Designing an antibody Fv against a ribonuclease 3 domain

The target is the DRBM domain of ribonuclease 3 from Bifidobacterium longum.

Target sequence (residues cited without a prefix): LDWKTSLTVKAHGLGKEEPVYHMEVSGPEYAQIFTARVSLGENGDIIGIGKGSSKRKAQLAAAEAGWKSLDS

Starting Fv (heavy chain H: and light chain L:, each numbered sequentially): VH: QVQLQQPGAELVKPGTSMKLSCKASGYTVAHLKIHWVKQRPGQGLEWIGMIQFLDGFVKYNENFKSKATLTVDKSSSTAYMQFSSLTSEDSAVYYCVRPLQYNRDRDKYNDYWGQGTTLTVSS VL: DIVLTQSPASLAVSLGQRATISCRASESVYSRYYDRLHWYQQKPGQPPKLLIFRGSYLQSGIPVRFSGSGSRTDFTLTINPVEADDVATYYCHQSRNQLFTFGSGTKLEIK

In silico complex, binder last:
């Protein structure tokens, strides 16, 4: 399972809403950096942050961080 | 359960600056998102901005960008709002608020409002 | 930003009658399966208290005489029947896009 699917499964097991990824883009068009912040539900706390060269890479990194933070 | 603790009242003189606190307790604060809301006597609720403990990310209502600065201190589990030069227009109740959190197993929202700090700016 | 327009600004209703409060959003508050519009009650000296979430869902512990309806941009809070304990100011609130905006409020009084 990828980290986005893994986080969704974990959120369901905890009785929480599904993950929502909030995107920011920075940097010049030829070298954009995508930042994803993930919450459980649209208005939930931010449980993970990830960056990457694409939206998907940023979301996978945020999902991994979020998944690991829910263990502690 | 998250509880948000605010001082009950503050009395200050015009032209000074000050910092209002909002201490989170009863929960690990690493993930909290805190909104700040102003309410003048007999008036409605005005959103000031929000801050996230995780990385300090902030969003401001444009009307408050020059008046207020939001910060967090993770080690003390405390969010702060610092005012620039205070005027009588800043006299109000200030709430810190955790946004609505839905719990699917309990089929309810949890929202957590601090009790508010009454700020009086008086010469 | 989404502007919430409440009407009326104040309302006087006889005990036992119906009160209806309107909230209109400048753009849709719908996101991810739900309208992100909520209703709060506030009594003097207290923080606001949640009544209705996601347009029409009754918060636990709130009497069934409170109900919410509407979608997208047009929402209604109904109190039926009005009781003396309902004297308060009512706010709609939207939370789409992580925002925390409020309507201007509606003060309910008993005739």
């Amino acid at each position: 399972l990828d980290w986005k699917t893994s986080l969704t499964v974990k959120a369901h097991g905890l009785g929480k809403e599904e993950p929502v990824y909030h995107m920011e883009v920075s940097g010049p068009e030829y070298a954009q950096i995508f930042t994803a912040r993930v919450s459980l539900g649209e208005n939930g706390d931010i449980i993970g942050i990830g960056k990457g060269s694409s939206k998907r890479k940023a979301q996978l990194a945020a999902a991994e961080a979020g998944w690991k933070s829910l263990d502690s | 359960q998250v509880q948000l603790q605010q001082p009950g009242a503050e009395l200050v003189k015009p032209g000074t600056s000050m910092k209002l606190s909002c201490k989170a307790s009863g929960y690990t604060v690493a993930h909290l998102k805190i909104h700040w809301v102003k309410q003048r006597p007999g008036q409605g609720l005005e959103w000031i901005g929000m801050i996230q403990f995780l990385d300090g990310f902030v969003k401001y209502n444009e009307n408050f960008k020059s008046k207020a600065t939001l910060t967090v201190d993770k080690s003390s589990s405390t969010a702060y709002m610092q005012f620039s030069s205070l005027t009588s227009e800043d006299s109000a109740v200030y709430y810190c608020v955790r946004p609505l959190q839905y719990n699917r197993d309990r089929d309810k929202y949890n929202d957590y409002w601090g009790q508010g700090t009454t700020l009086t700016v008086s010469s | 930003d989404i502007v919430l327009t409440q009407s009326p600004a104040s309302l006087a209703v006889s005990l036992g009658q119906r009160a209806t409060i309107s909230c209109r959003a400048s753009e849709s508050v719908y996101s991810r399966y739900y309208d992100r519009l909520h209703w709060y009650q506030q009594k003097p000296g207290q923080p606001p208290k949640l009544l209705i979430f996601r347009g029409s869902y009754l918060q636990s512990g709130i009497p069934v005489r409170f109900s919410g309806s509407g979608s997208r941009t047009d929402f209604t809070l109904t109190i039926n029947p009005v009781e003396a304990d309902d004297v308060a100011t009512y706010y709609c609130h939207q939370s789409r896009n992580q925002l925390f905006t409020f309507g201007s409020g509606t003060k309910l009084e008993i005739k």

All structures and binding effects here are computed, not measured.

1. Problem: The starting design is the first template, the running best on which each variant is built. How does it fare with H:leucine 32 to phenylalanine, H:phenylalanine 57 to glycine and H:arginine 98 to leucine? Solution: The variant scores far below the template. It cannot be placed reliably on the target. In the template, H:Leu32 grazes Asp45, H:Phe57 rests against Glu24 and Arg37, and H:Arg98 forms a salt bridge with Asp45. Losing the ring and the charge plausibly hurts, but the swaps cannot be judged separately.

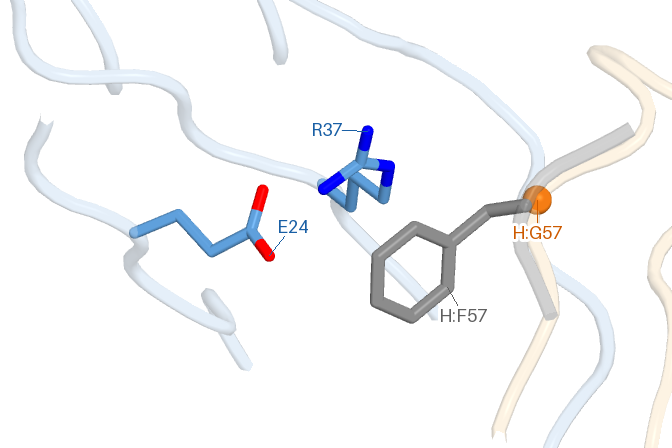
H:Phe57 to glycine near target Glu24 and Arg37, laid onto the earlier pose, with the old side chain gray, the new orange and the target's residues blue. These views use one predicted model apiece and draw its polar contacts as dashes; the text counts only contacts that most of the models share.

2. Problem: What does H:phenylalanine 53 to methionine do in CDR-H2? Solution: The swap is predicted to be harmless, though no improvement, and the template stays. Neither hydrophobic side chain keeps in touch with the target.

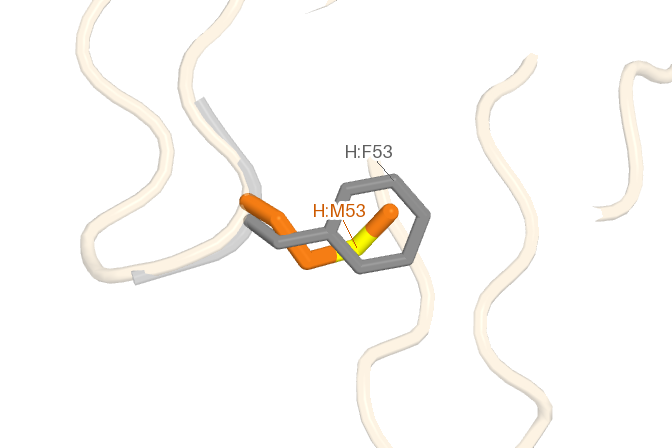
H:Phe53 to methionine, with no target residue close enough to draw.

3. Problem: What follows from combining H:glutamine 101 to threonine, L:serine 31 to arginine and L:arginine 32 to valine? Solution: The variant comes out far behind in the prediction. Its placement is too uncertain to show new contacts. In the template, H:Gln101 hydrogen-bonds to the backbone of Asn43, L:Ser31 hydrogen-bonds to Glu42, and L:Arg32 lies against Val20. Changing their lengths may disrupt this fit, though no single swap can be blamed.

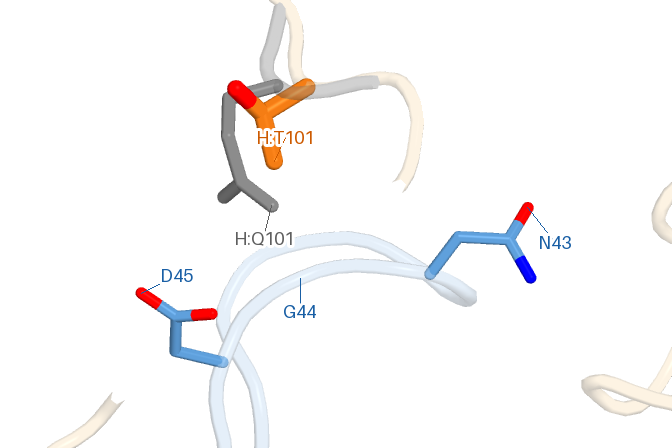
H:Gln101 to threonine, with target Asn43, Gly44 and Asp45.

4. Problem: How does L:arginine 36 to glutamine in CDR-L1 compare? Solution: This variant is predicted to bind more tightly and becomes the template. The arginine's salt bridge with Glu42 gives way to a glutamine that leans on Glu42 and hydrogen-bonds to Asn43. A shorter, neutral amide apparently suits this target loop better than a charge pair.

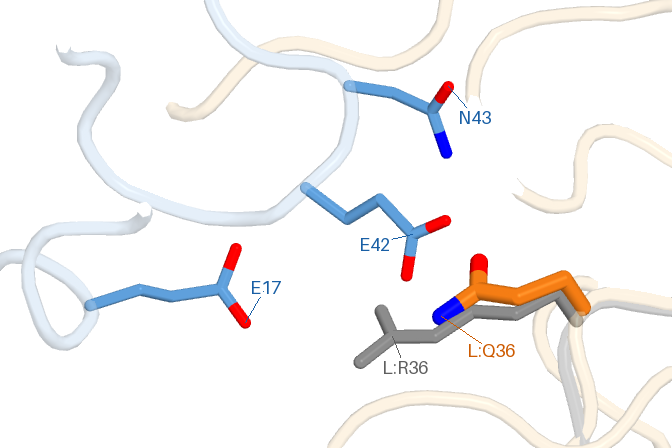
L:Arg36 to glutamine, with target Glu17, Glu42 and Asn43.

5. Problem: What is the effect of L:serine 95 to asparagine in CDR-L3? Solution: It scores level with the template and is not adopted. Serine hydrogen-bonds to Asn43, while asparagine lies against that residue and bonds to it through the binder's backbone. The trade appears even.

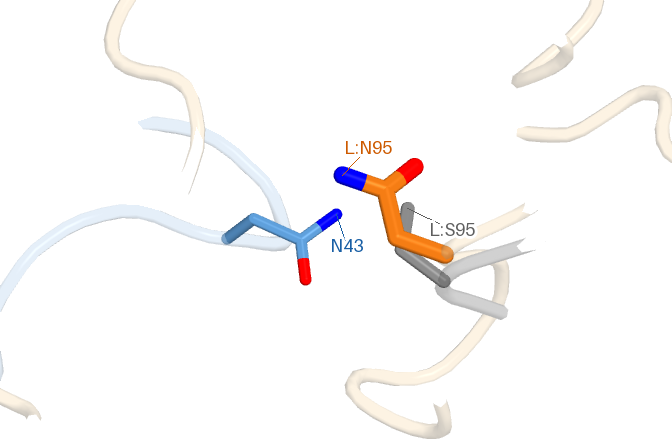
L:Ser95 to asparagine beside target Asn43.

6. Problem: What about L:serine 95 to histidine? Solution: The model predicts weaker binding. Histidine keeps a hydrogen bond to Asn43 and also presses against it, so the contacts do not explain the loss. Its ring may be too bulky for a site that accepts serine and asparagine.

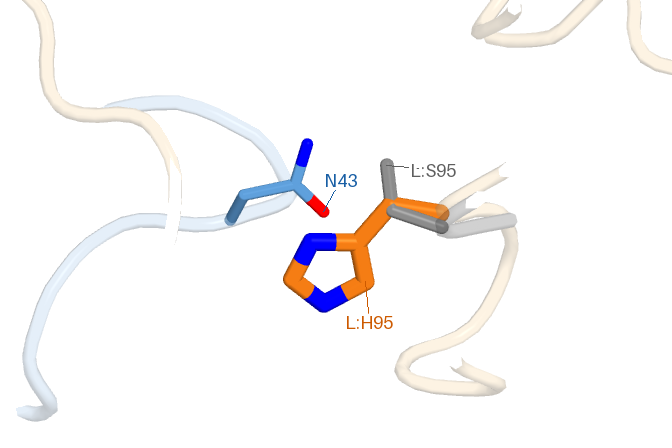
L:Ser95 to histidine beside target Asn43.

7. Problem: How do H:alanine 30 to lysine, H:asparagine 103 to aspartate and L:serine 95 to asparagine perform together? Solution: The variant scores above the template, and all three swaps carry forward. Position H:30 stays clear of the target, H:Asp103 newly brushes Gly15 and Lys16, and L:Asn95 meets Asn43 as in variant 5. Elsewhere, H:His31 gains a backbone-to-backbone hydrogen bond with Ile46, while H:Lys33 loses its backbone bond to Asp45. Since L:Asn95 alone makes no difference, the gain probably involves the heavy-chain swaps, but neither is tested alone.

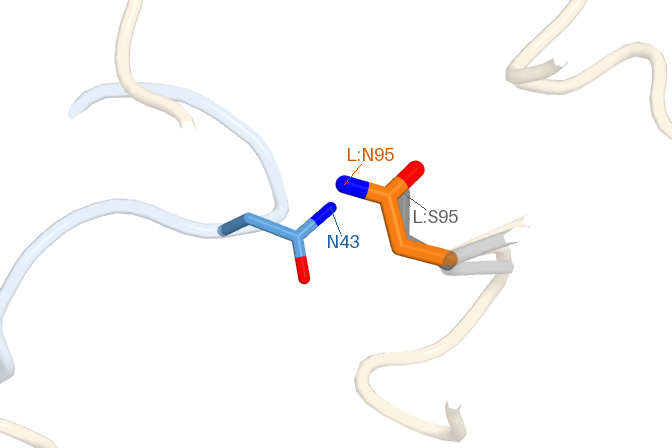
L:Ser95 to asparagine in this variant, with target Asn43.

8. Problem: Where does H:lysine 33 to valine in CDR-H1 leave the design? Solution: The swap is predicted to be helpful and enters the template. Lysine hydrogen-bonds to the backbone of Gly44 and touches Ile46, whereas valine nestles against Asp45 and Ile46. H:Gln101 also recovers its original bond to the backbone of Asn43. A compact hydrophobic side chain seems to let this loop settle better than a long, charged one.

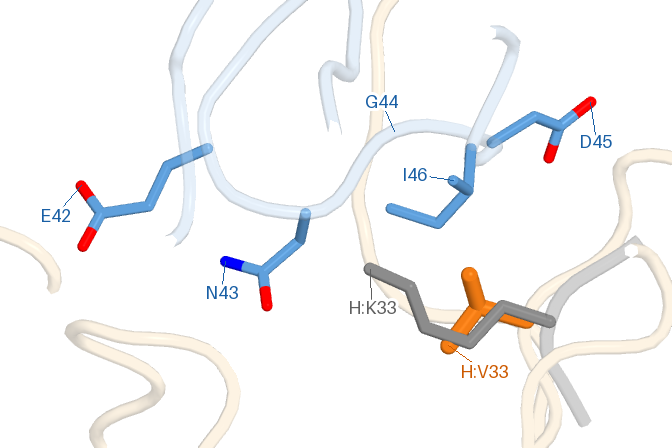
H:Lys33 to valine, with the target loop from Glu42 to Ile46.

9. Problem: Does H:aspartate 105 to asparagine in CDR-H3 matter? Solution: The prediction hardly moves, so aspartate stays. Neither residue makes lasting contact with the target, which suggests the charge is dispensable.

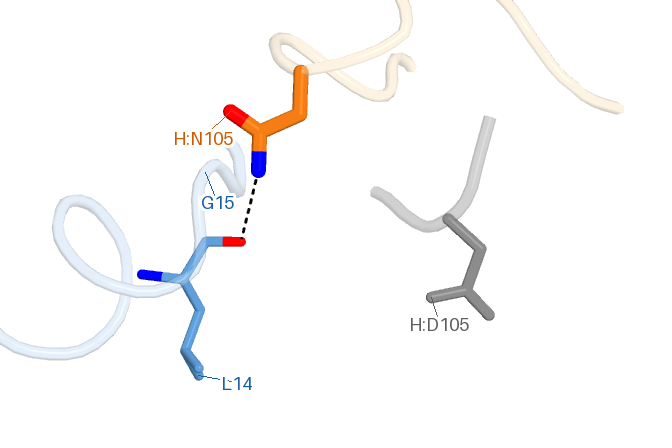
H:Asp105 to asparagine near target Leu14 and Gly15, with the old binder laid onto the new pose.

10. Problem: How does L:tyrosine 34 to lysine in CDR-L1 fare? Solution: It is predicted to be harmless but brings no gain, and is not kept. Neither the aromatic ring nor the positive charge finds a stable partner on the target.

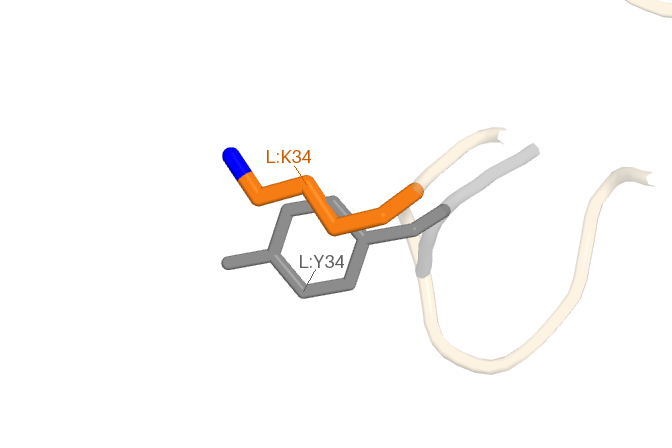
L:Tyr34 to lysine, with no target residue within drawing range.

11. Problem: What comes of H:leucine 32 to lysine in CDR-H1? Solution: The swap is predicted to be harmful. This is despite lysine forming a salt bridge with Asp45, which leucine only skims. Asp45 already pairs with H:Arg98, so another positive charge may add little, and leucine may help support the binder's own loop.

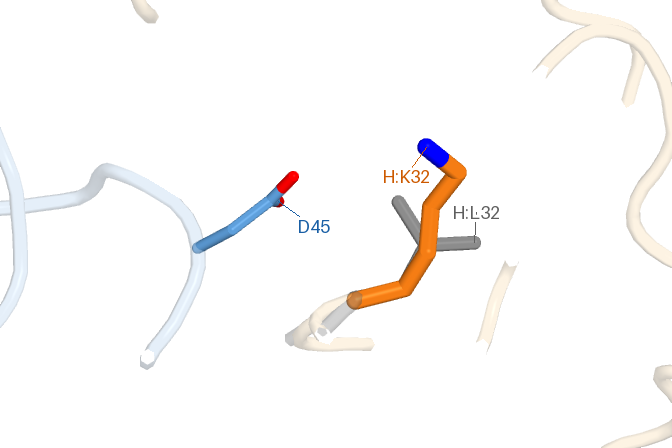
H:Leu32 to lysine beside target Asp45.

12. Problem: What happens with H:threonine 28 to asparagine, H:valine 33 to arginine and L:tyrosine 34 to lysine? Solution: The variant is predicted to bind much more weakly. Position H:28 grazes Asp45 either way, and L:34 stays away from the target. H:Arg33 gives up valine's contact with Asp45, hydrogen-bonds to the backbone of Asn43 and Gly44, and lies against Asn43 and Ile46. Crowding by arginine is a plausible cause, but it is not isolated here.

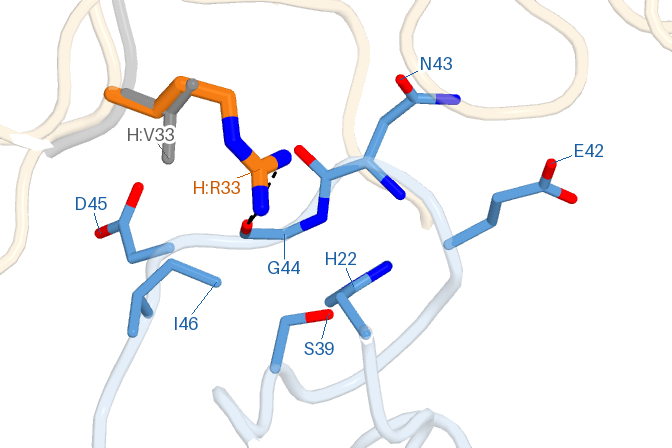
H:Val33 to arginine, with target His22, Ser39 and the loop from Glu42 to Ile46.

13. Problem: How does H:leucine 54 to methionine in CDR-H2 compare? Solution: The two score about alike, and leucine remains. Both cover Ile46, Gly48 and Ile49, and methionine also reaches Ile47. This hydrophobic patch, mostly on a strand, appears content with either.

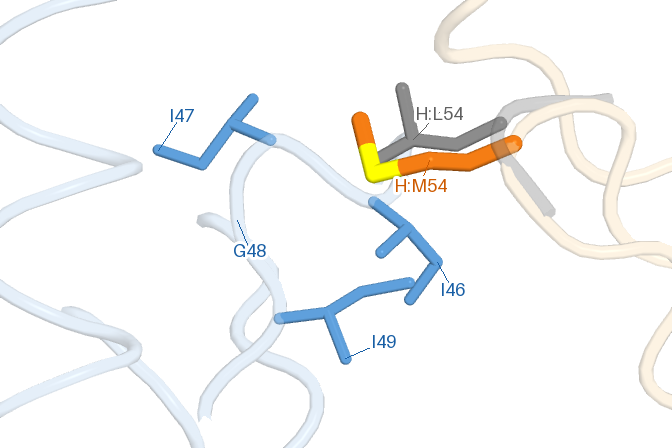
H:Leu54 to methionine, with target Ile46, Ile47, Gly48 and Ile49.

14. Problem: What does H:aspartate 55 to glutamate do in CDR-H2? Solution: The variant comes out behind in the prediction. Both acids touch Ile49, but only aspartate forms a salt bridge with Arg37. The extra methylene probably carries the charge out of position.

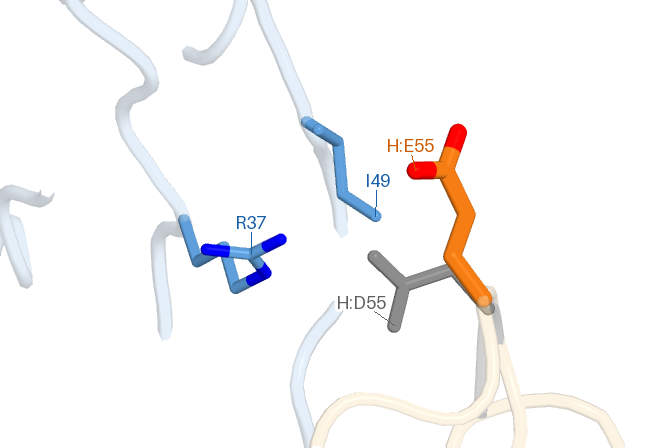
H:Asp55 to glutamate, with target Arg37 and Ile49.

15. Problem: What is the result of L:tyrosine 33 to glutamine in CDR-L1? Solution: Predicted binding is essentially unchanged, and the template stands. Neither side chain engages the target consistently, so the ring seems to contribute little there.

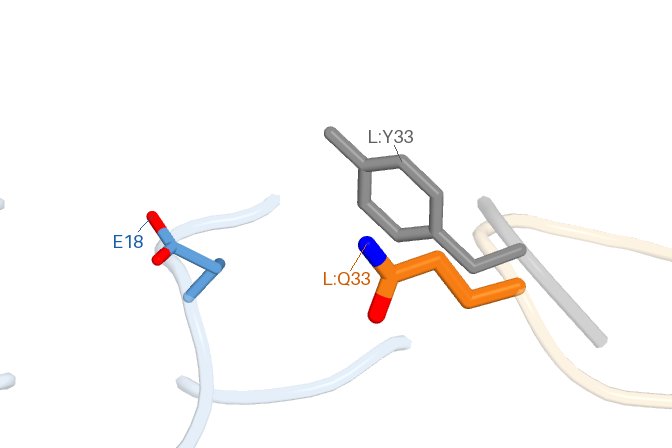
L:Tyr33 to glutamine near target Glu18.

16. Problem: How does the design respond to L:glutamine 98 to valine in CDR-L3? Solution: It scores below the template. Glutamine lies against His22, on a target strand, and hydrogen-bonds to it. Valine, shorter and nonpolar, only brushes His22, Glu42 and Asn43, and H:Gln101 loses its bond to the backbone of Asn43. The site appears to need both reach and a polar tip.

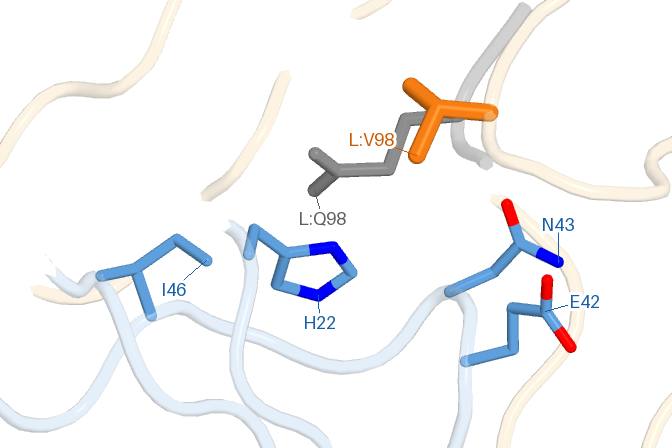
L:Gln98 to valine, with target His22, Glu42, Asn43 and Ile46.

17. Problem: What do H:leucine 32 to alanine, H:valine 33 to arginine and L:tyrosine 34 to lysine do together? Solution: The variant falls far behind in the prediction. H:Ala32 skims Asp45 as leucine does, and L:34 remains out of contact. H:Arg33 abandons Asp45 and Ile46 to press on Asn43 and bond to the backbone of Asn43 and Gly44. L:Asn95 gains a hydrogen bond to Asn43, while H:Gln101 loses its own. With L:Lys34 harmless alone, the arginine shared with variant 12 is the leading suspect, though it is never tested singly.

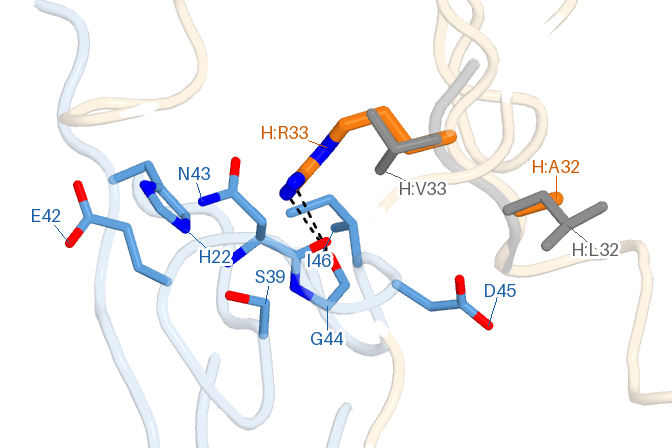
H:Val33 to arginine and H:Leu32 to alanine, with target His22, Ser39 and the loop from Glu42 to Ile46.

The best design overall is variant 8, which carries H:Lys30, H:Val33, H:Asp103, L:Gln36 and L:Asn95. It scores far above the start, and its interface is predicted with confidence.

Final sequence: VH: QVQLQQPGAELVKPGTSMKLSCKASGYTVKHLVIHWVKQRPGQGLEWIGMIQFLDGFVKYNENFKSKATLTVDKSSSTAYMQFSSLTSEDSAVYYCVRPLQYDRDRDKYNDYWGQGTTLTVSS VL: DIVLTQSPASLAVSLGQRATISCRASESVYSRYYDQLHWYQQKPGQPPKLLIFRGSYLQSGIPVRFSGSGSRTDFTLTINPVEADDVATYYCHQNRNQLFTFGSGTKLEIK

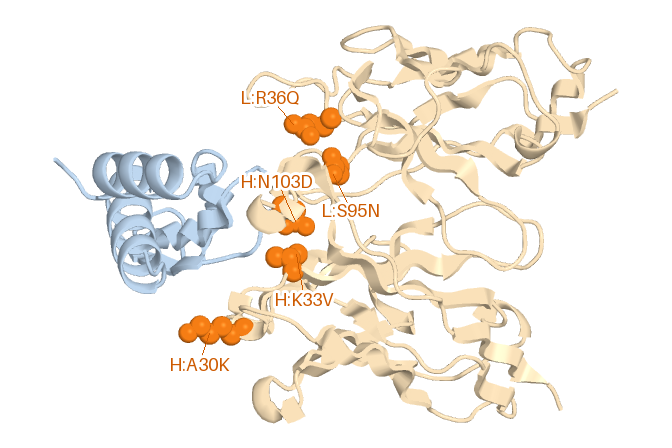
The whole final complex, with the target pale blue, the binder pale orange and side chains that differ from the start as orange spheres.

The predictions favor a binder that fits closely around the target loop from Glu42 to Ile46. That means a compact hydrophobic residue at H:33, a neutral amide at L:36, and serine or asparagine at L:95. The best model also has H:Arg98 pairing with Asp45 and hydrogen bonds from H:His31 to Ile46, H:Gln101 to Asn43, and L:Ser31 and L:Asn97 to Glu42.

On the target's strands, the predictions favor leucine or methionine at H:54 over the isoleucine patch, the short acid H:Asp55 against Arg37, and the polar reach of L:Gln98 toward His22. H:Phe57 covers Glu24 and Arg37, while L:Arg54, H:Tyr102 and H:Tyr109 meet Glu17 in another loop, though none of these is tested alone. Positions H:53, H:105, L:33 and L:34 tolerate the swaps tried.

The predictions disfavor long positive side chains at H:32, H:33 and L:36, histidine at L:95, a longer acid at H:55 and valine at L:98. On this target, an added salt bridge or hydrogen bond seems to count for less than a side chain of suitable size.